# Fitting a minibinder to cytidine deaminase

The target is a cytidine deaminase from Actinomycetes, an enzyme that converts cytidine to uridine.

Target sequence, which may be one domain of the protein: MDATDGAQAAPGPRVDWEALRAAAREAAERAYVPYSRFPVGAAALVDDGRVISGCNVENASYGLTLCAECTLVGQLRMSGGGRLVAFACVDGAGGVLMPCGRCRQLLWEFGGPSLLVDSARGVVAMTEVLPDAFGPADLEDEARRAPEDDGARRAPGNDETRRAPAGRTGAGGVQE

The site consists mostly of loops. One stretch, Tyr35 to Phe38, presents two aromatic rings around a serine and an arginine, with Val40 on a nearby strand. Another runs from Ala60 and Ser61 into the helical Tyr62 and Gly63. Arg102 adds positive charge from a separate helix.

The starting design is a 77-residue minibinder: NRPLTPEDRYLYLQAFRDVNDDELFRRVLRALDEAREARDALERVQRALRETREEGIISAEDYEALMEAAERILGRR

Backbone model:
């Protein structure tokens, strides 16, 4: 008995994960990493079928260092934009890496909750990588619901900005 | 005690990136360059953290957060 129409024949884009990992390994060879000596490469499938890539680019003032995800997103914009559908990141030995906390938020911005992310434990959705992520839809939701929730709680405004955003990016930036 | 891996070095540098202080970074790089094993790296990095804290280069909050981050790197596999 062949599968019926309930087989979910196209639950998402077909992704050649090995080709994506190979592109990421190629990108890692271009990394500029005199300080960590740890090259990282990333590759992503875009919704129009392009494969784009990025590598980490370090700086002597280390806070200016760009992760492979940062340079990848730069390539996304420079090559025509679009939405990320699948993402893989590897070290110089070809081992699969998870994005750091800062870069998980970056990937959320350009891929959203359905972005598929390669991991050592298999392919996972971006919602598993960064659950409850803040994104563009949250800004739209706040604008729409502010009047109804205005009773005891303010809409986003000056009082919320006094809590400096350090707790989300600065405190959570440590990788394991 | 286990060997210091290239990934350990990378994770230390990523953890300290957001403090964005060139003198802390210089001392952490030196600590990692001199270390041979993971525990030796941790001890050297913690010394750099204590020294930069005592010299007023980093805040008490950054010191505490970075000490915890450094210990987590030692505990990973």
């Amino acid at each position: 008995m062949d599968a019926t129409d309930g087989a979910q024949a196209a639950p998402g884009p077909r992704v050649d994960w090995e080709a994506l990992r190979a592109a990421a390994r190629e990108a890692a060879e271009r990394a500029y990493v005199p300080y960590s000596r740890f090259p990282v490469g990333a590759a992503a499938l875009v919704d129009d079928g392009r494969v784009i890539s990025g590598c980490n680019v370090e700086n002597a003032s280390y806070g200016l260092t760009l992760c492979a995800e940062c340079t990848l997103v730069g390539q996304l914009r420079m090559s025509g934009g679009g939405r990320l559908v699948a993402f893989a990141c590897v070290d110089g030995a070809g081992g699969v890496l998870m994005p750091c906390g800062r870069c998980r938020q970056l990937l959320w911005e350009f891929g959203g909750p359905s972005l598929l992310v390669d991991s050592a434990r298999g392919v996972v959705a971006m919602t598993e990588v960064l659950p409850d992520a803040f994104g563009p839809a949250d800004l739209e939701d706040e604008a729409r619901r502010a009047p109804e929730d205005d009773g005891a709680r303010r809409a986003p405004g000056n009082d919320e900005t006094r809590r400096a955003p350090a707790g989300r990016t600065g405190a959570g930036g440590v990788q394991e | 005690n286990r060997p210091l891996t290239p990934e350990d070095r990378y994770l230390y540098l990523q953890a300290f990136r957001d403090v964005n202080d060139d003198e802390l970074f210089r001392r952490v790089l030196r600590a990692l360059d001199e270390a041979r094993e993971a525990r030796d790296a941790l001890e050297r990095v913690q010394r750099a953290l204590r020294e930069t804290r005592e010299e007023g280069i980093i805040s008490a909050e950054d010191y505490e957060a970075l000490m915890e981050a450094a210990e987590r790197i030692l505990g990973r596999r």

Its first helix meets both stretches and reaches target Arg102, while its second lies against target Tyr35, Arg37 and Ala60 to Tyr62. All structures and binding effects described here are computed, not measured. Each variant is made from the running best and compared with it.

## The first helix and the Tyr35 loop

The p.Leu11Tyr swap is predicted to leave affinity about the same. Neither leucine nor tyrosine holds a steady contact with the target from this first-helix position, although the binder settles differently. The starting design remains the running best.

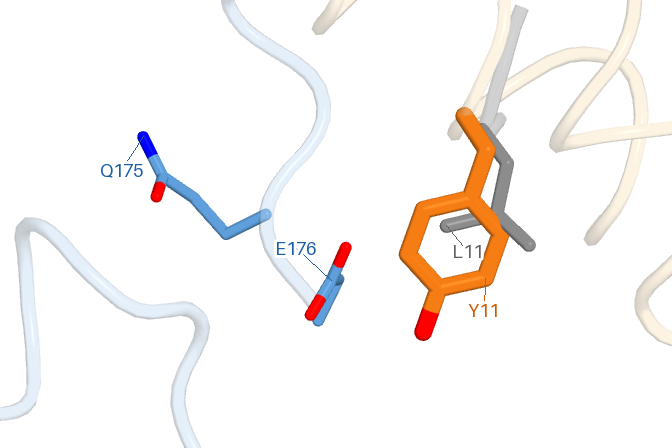
Binder swap p.Leu11Tyr, with the old side chain in gray, the new one in orange, and target Gln175 and Glu176 in blue. Only one of the repeated predictions is pictured each time, with dashes for its possible hydrogen bonds; the description keeps to bonds found in a majority of the models.

Against the target, p.Arg9Phe makes for an essentially unchanged binder in the prediction. Binder Arg9 hydrogen-bonds to the backbone of target Tyr35 and rests against Ser36, but sits near the like charge of Arg37. Phenylalanine keeps only the Ser36 contact, so the lost bond and the relieved repulsion may cancel. The swap is not kept.

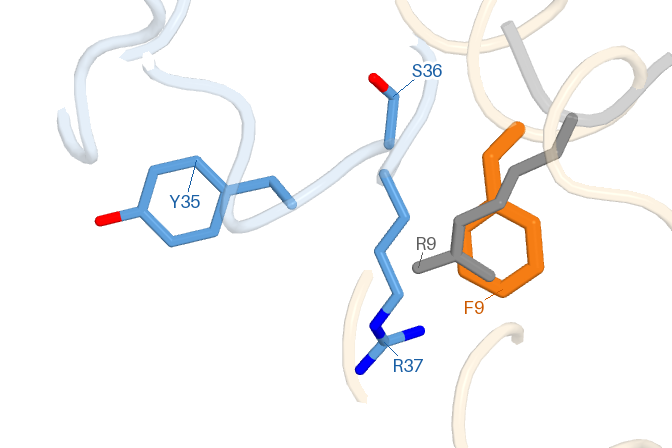
Binder swap p.Arg9Phe beside target Tyr35, Ser36 and Arg37.

Carrying p.Arg9Phe and p.Arg76Lys together, the binder is expected to be much like the running best. Phe9 again leans on target Ser36, and binder Pro6 now meets target Arg37. Position 76, in a binder loop, makes no lasting contact with either side chain. Neither swap goes forward.

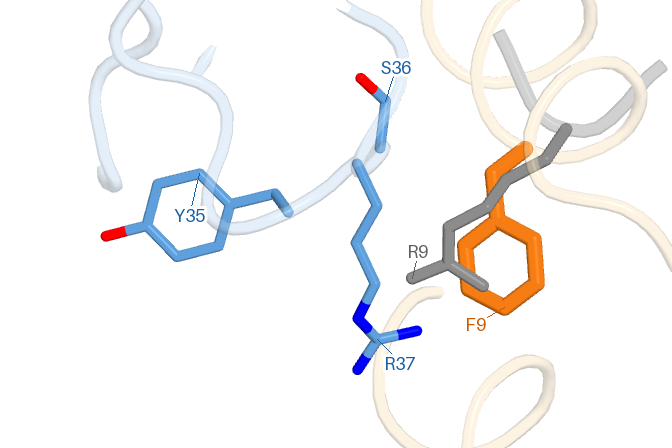
The p.Arg9Phe swap from the paired variant, with target Tyr35, Ser36 and Arg37.

With p.Tyr10Ile, predicted binding deteriorates. Binder Tyr10 spreads its ring across target Ser36, Phe38 and Val40, a surface that a shorter, branched isoleucine may cover poorly. This variant cannot be placed reliably on the target, so that explanation is tentative. Tyrosine stays.

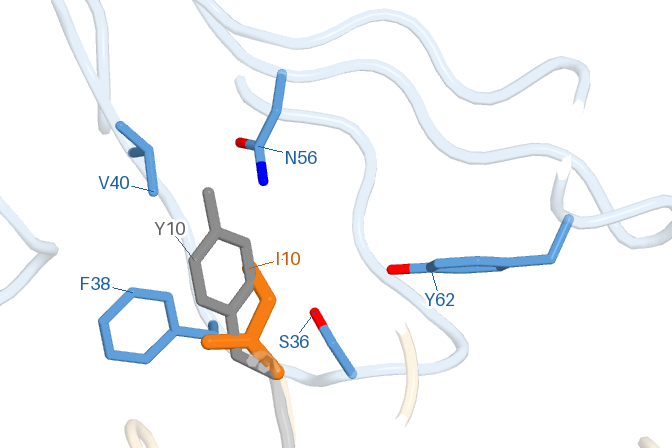
Binder swap p.Tyr10Ile among target Ser36, Phe38, Val40, Asn56 and Tyr62.

## Around the ends of the first helix

Together, p.Pro6Asn and p.Asn20Asp render the modelled binder stickier toward the target. Early in the first helix, Pro6 only grazes target Phe38, whereas Asn6 sits against Arg37 and Phe38 and hydrogen-bonds to the Arg37 backbone. In the loop after the helix, Asn20 lies against target Gly63, while Asp20 just brushes Ser61 as the binder shifts.

An asparagine side chain offers hydrogen bonds that proline's cannot, which could help, but the two swaps are not tested separately and neither can claim the gain. Both enter the new running best.

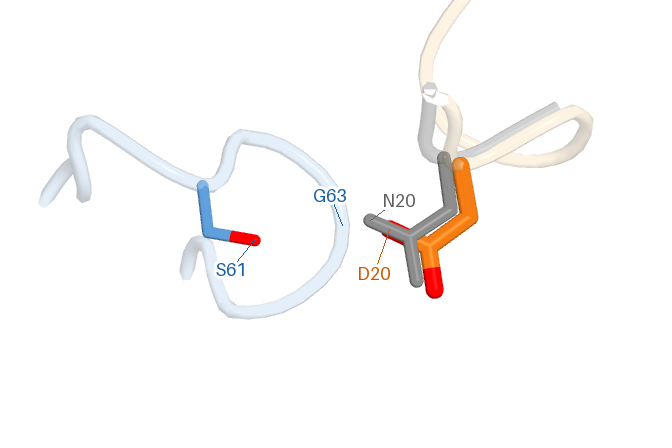
Binder swap p.Asn20Asp with target Ser61 and Gly63.

The p.Asp18Glu swap is roughly neutral for computed affinity. In the running best, binder Asp18 no longer has the salt bridge to target Arg102 that it makes in the starting design. The longer glutamate restores it, with some repositioning of the binder. The cost of ordering a flexible side chain and shedding water may offset the attraction, and Asp18 stays.

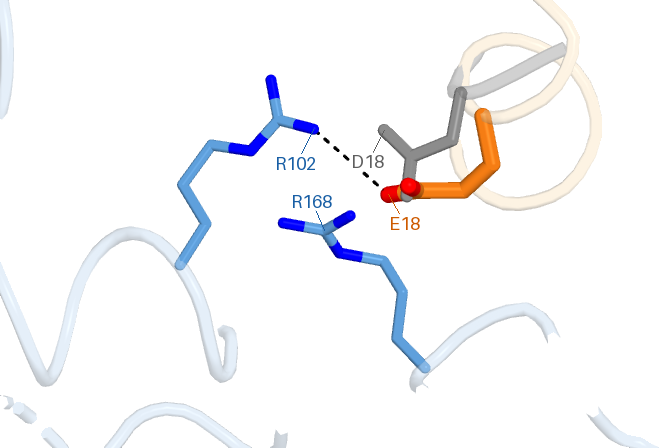
Binder swap p.Asp18Glu with target Arg102 and Arg168, the old binder overlaid on the new pose.

## Along the first helix

Against the target, p.Arg9Glu makes for a far worse binder in the prediction. A negative charge might seem suited to nearby target Arg37, but no salt bridge appears. The binder moves, the hydrogen bond to the target's Tyr35 backbone goes, and Glu9 scarcely reaches Ser36. Phenylalanine, tolerated in the starting design, at least lies against Ser36, so the position may need either bonding or packing. Arg9 is retained.

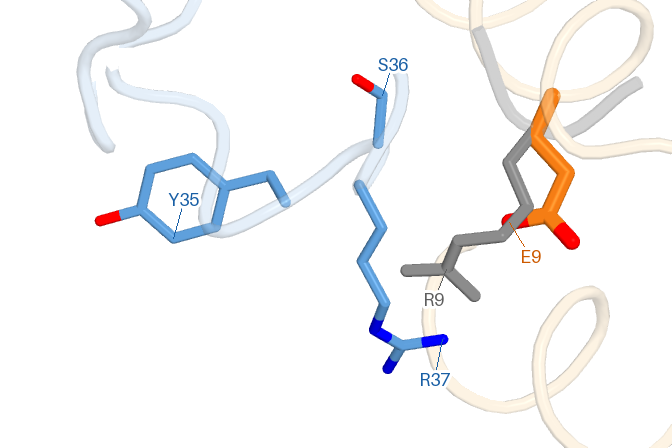
Binder swap p.Arg9Glu next to target Tyr35, Ser36 and Arg37.

Carrying p.Leu11Tyr, now alongside Asn6 and Asp20, the binder is predicted to be stronger than the running best. Leu11 has no stable partner, while Tyr11 lightly touches target Leu97. The binder also resettles so that its Asp20 hydrogen-bonds to target Ser61. Since the same swap is neutral in the starting design, its benefit seems to depend on the surrounding sequence and overall fit. This variant becomes the running best.

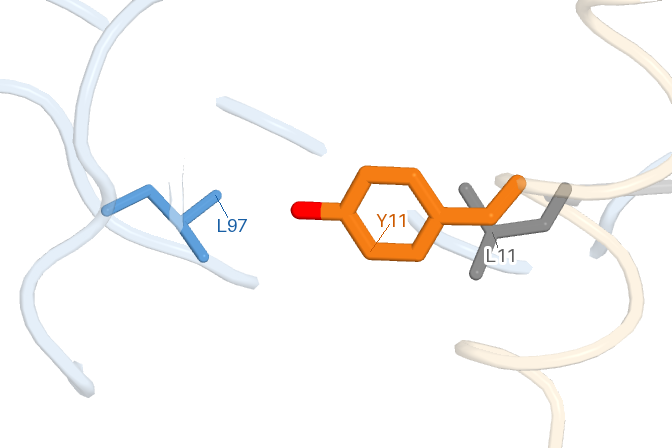
Binder swap p.Leu11Tyr near target Leu97, with the old binder superimposed on the new pose.

With p.Glu7Arg, computed binding weakens. Arginine preserves this position's contact with target Phe38 and adds a salt bridge to Asp91. In the shifted complex, binder Arg17 gains contact with target Arg102, and binder Asp22 rests on target Ser61 and takes over the hydrogen bond from Asp20. These mostly attractive changes do not explain the decline. Glu7 stays.

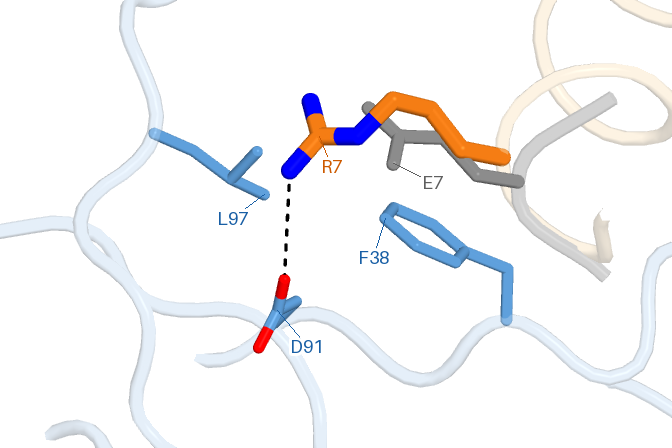
Binder swap p.Glu7Arg with target Phe38, Asp91 and Leu97.

The p.Phe16Val swap renders the binder stickier in the prediction. Binder Phe16 touches target Tyr62, whereas the smaller valine has no consistent contact. As the binder moves, its Arg17 meets target Arg102, its Asp20 trades the Ser61 hydrogen bond for contact with Gly63, and its Glu7 nears the like charge of Asp91. Removing a bulky ring may let the helix seat better, though the contacts give no clear reason. Val16 joins the running best.

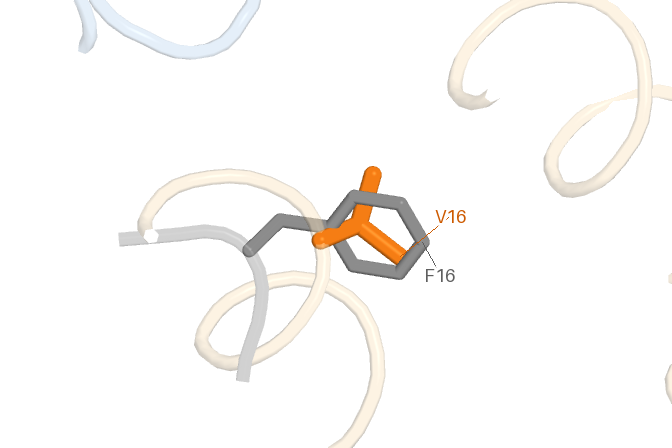
Binder swap p.Phe16Val, with the old binder overlaid on the new pose and no target residue close enough to draw.

## Aromatic rings on the two helices

The p.Phe25Leu swap sharply reduces predicted affinity. From the second helix, binder Phe25 spans target Tyr35, Ala60 and Tyr62, linking both stretches of the site. Leucine reaches only Tyr62. The binder shifts, its Asp22 stops resting on target Ser61, and its Asp20 gains a hydrogen bond to the Gly63 backbone. Hydrophobic character alone appears insufficient without the ring's breadth, and Phe25 stays.

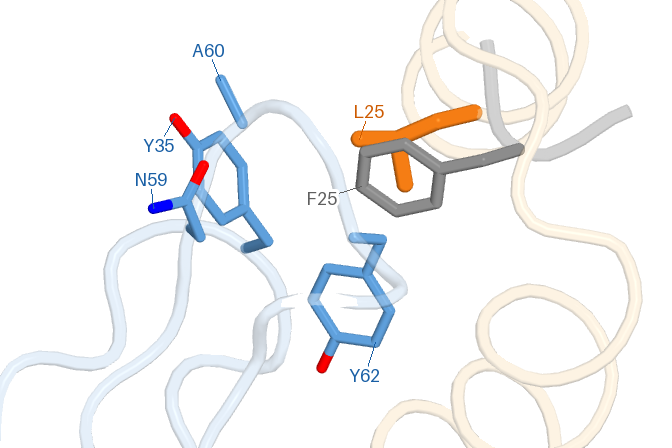
Binder swap p.Phe25Leu among target Tyr35, Asn59, Ala60 and Tyr62.

Against the target, p.Tyr10Phe makes for a binder of about the same computed strength. Despite a change in placement, phenylalanine covers target Ser36, Phe38 and Val40 as tyrosine does. Taken with the isoleucine result, this suggests that the ring matters and the hydroxyl is dispensable. The running best keeps Tyr10.

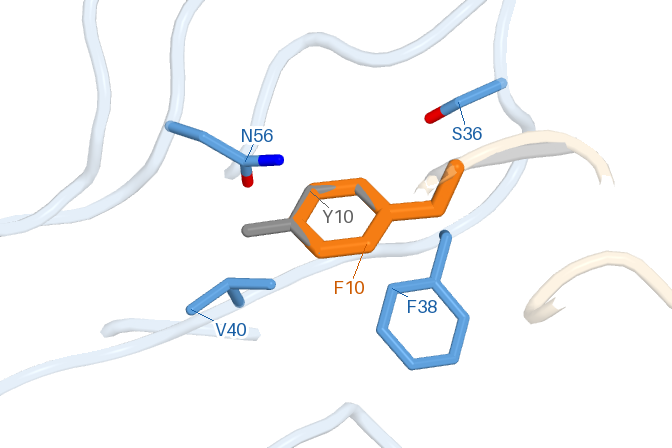
Binder swap p.Tyr10Phe with target Ser36, Phe38, Val40 and Asn56.

## The target-facing side of the first helix

Carrying p.Asn6Arg and p.Arg9Phe, the binder is expected to be far weaker than the running best. Arg6 keeps contact with target Phe38 but loses asparagine's hold on Arg37, including the backbone hydrogen bond. Phe9 lies against target Ser36 but cannot make the backbone bonds that Arg9 now forms with Tyr35 and Ser36.

The binder also shifts, parting its Phe25 from target Ala60 and breaking the salt bridge between its Asp33 and target Arg37. Losing both backbone anchors may be the cause. The earlier tolerance of Phe9 comes from a different sequence, so neither swap can be blamed alone. Both are dropped.

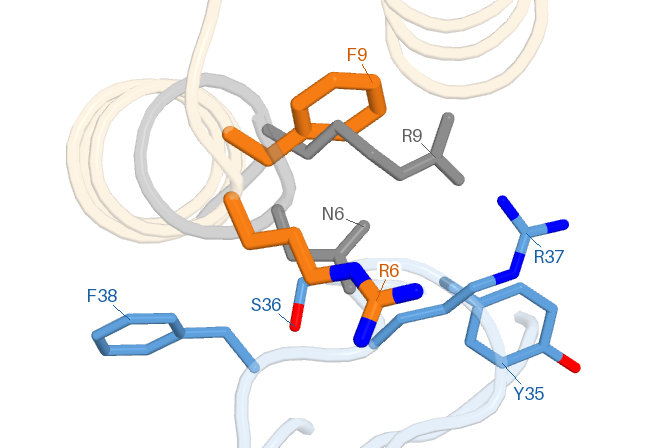
Binder swaps p.Asn6Arg and p.Arg9Phe beside target Tyr35, Ser36, Arg37 and Phe38.

With p.Arg17Ser and p.Ser59Ala, modelled binding deteriorates. Binder Arg17 stretches along target Tyr62, Gly63, Thr65 and Arg102, despite sharing the last one's charge. Serine retains only Tyr62, and binder Asp20 leaves target Gly63. Binder position 59, in a loop, has no steady contact before or after. Lost reach at position 17 is a plausible explanation, though the pairing leaves it unproven. The running best is unchanged.

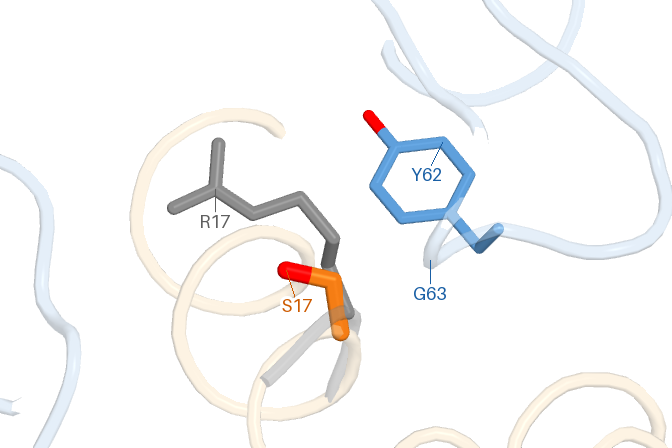
Binder swap p.Arg17Ser with target Tyr62 and Gly63, the old binder superimposed on the new pose.

The p.Leu13Ala swap renders the binder much less sticky in the prediction. Binder Leu13 bridges target Ser36 and Tyr62, while alanine reaches only Tyr62. Binder Phe25 also loses target Ala60, and moving binder Glu7 away from the like charge of target Asp91 does not compensate. A lone methyl group probably leaves a gap between the two stretches. Leu13 stays.

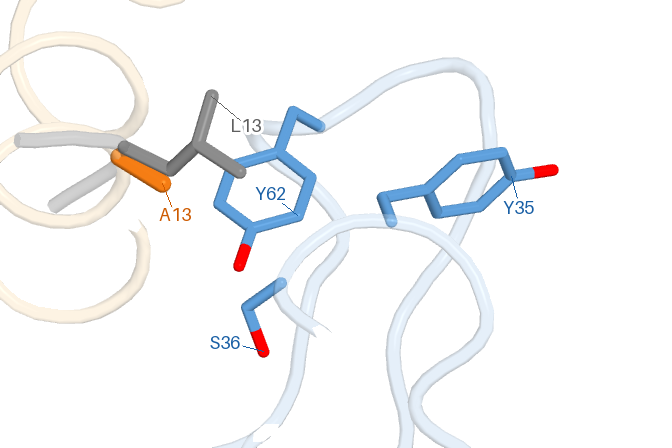
Binder swap p.Leu13Ala with target Tyr35, Ser36 and Tyr62.

## The whole interface

The overall best design carries p.Pro6Asn, p.Leu11Tyr, p.Phe16Val and p.Asn20Asp. It is predicted to bind far better than the start, and its interface is modelled with confidence.

Final sequence: NRPLTNEDRYYYLQAVRDVDDDELFRRVLRALDEAREARDALERVQRALRETREEGIISAEDYEALMEAAERILGRR

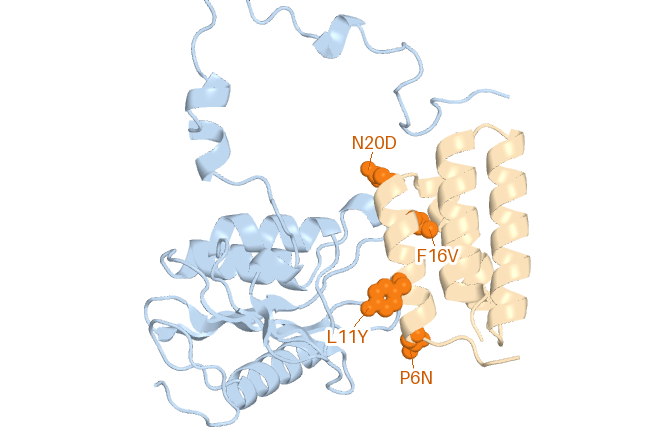
The whole final complex, with the target in pale blue, the binder in pale orange, and side chains that differ from the start as orange spheres.

The predictions favor a binder with a well-filled hydrophobic center: an aromatic ring at position 10 over target Phe38 and Val40, leucine at 13 between target Ser36 and Tyr62, and phenylalanine at 25 across target Tyr35, Ala60 and Tyr62.

Around that center, they favor side chains that hydrogen-bond to the target backbone from Tyr35 to Arg37, as binder Asn6 and Arg9 do, and probably a long side chain at 17. Binder Asp22 and Asp33 add polar links to target Ser61 and Arg37, though neither is varied. Tyrosine at 11 and the smaller valine at 16 help in this sequence despite little direct contact, perhaps by adjusting how the binder sits.

The predictions argue against shrinking the central side chains, placing glutamate at 9 or arginine at 7, and removing both backbone anchors together. They also give little reward for charge matching alone, since neither added salt bridge, to target Arg102 or Asp91, comes with better computed binding.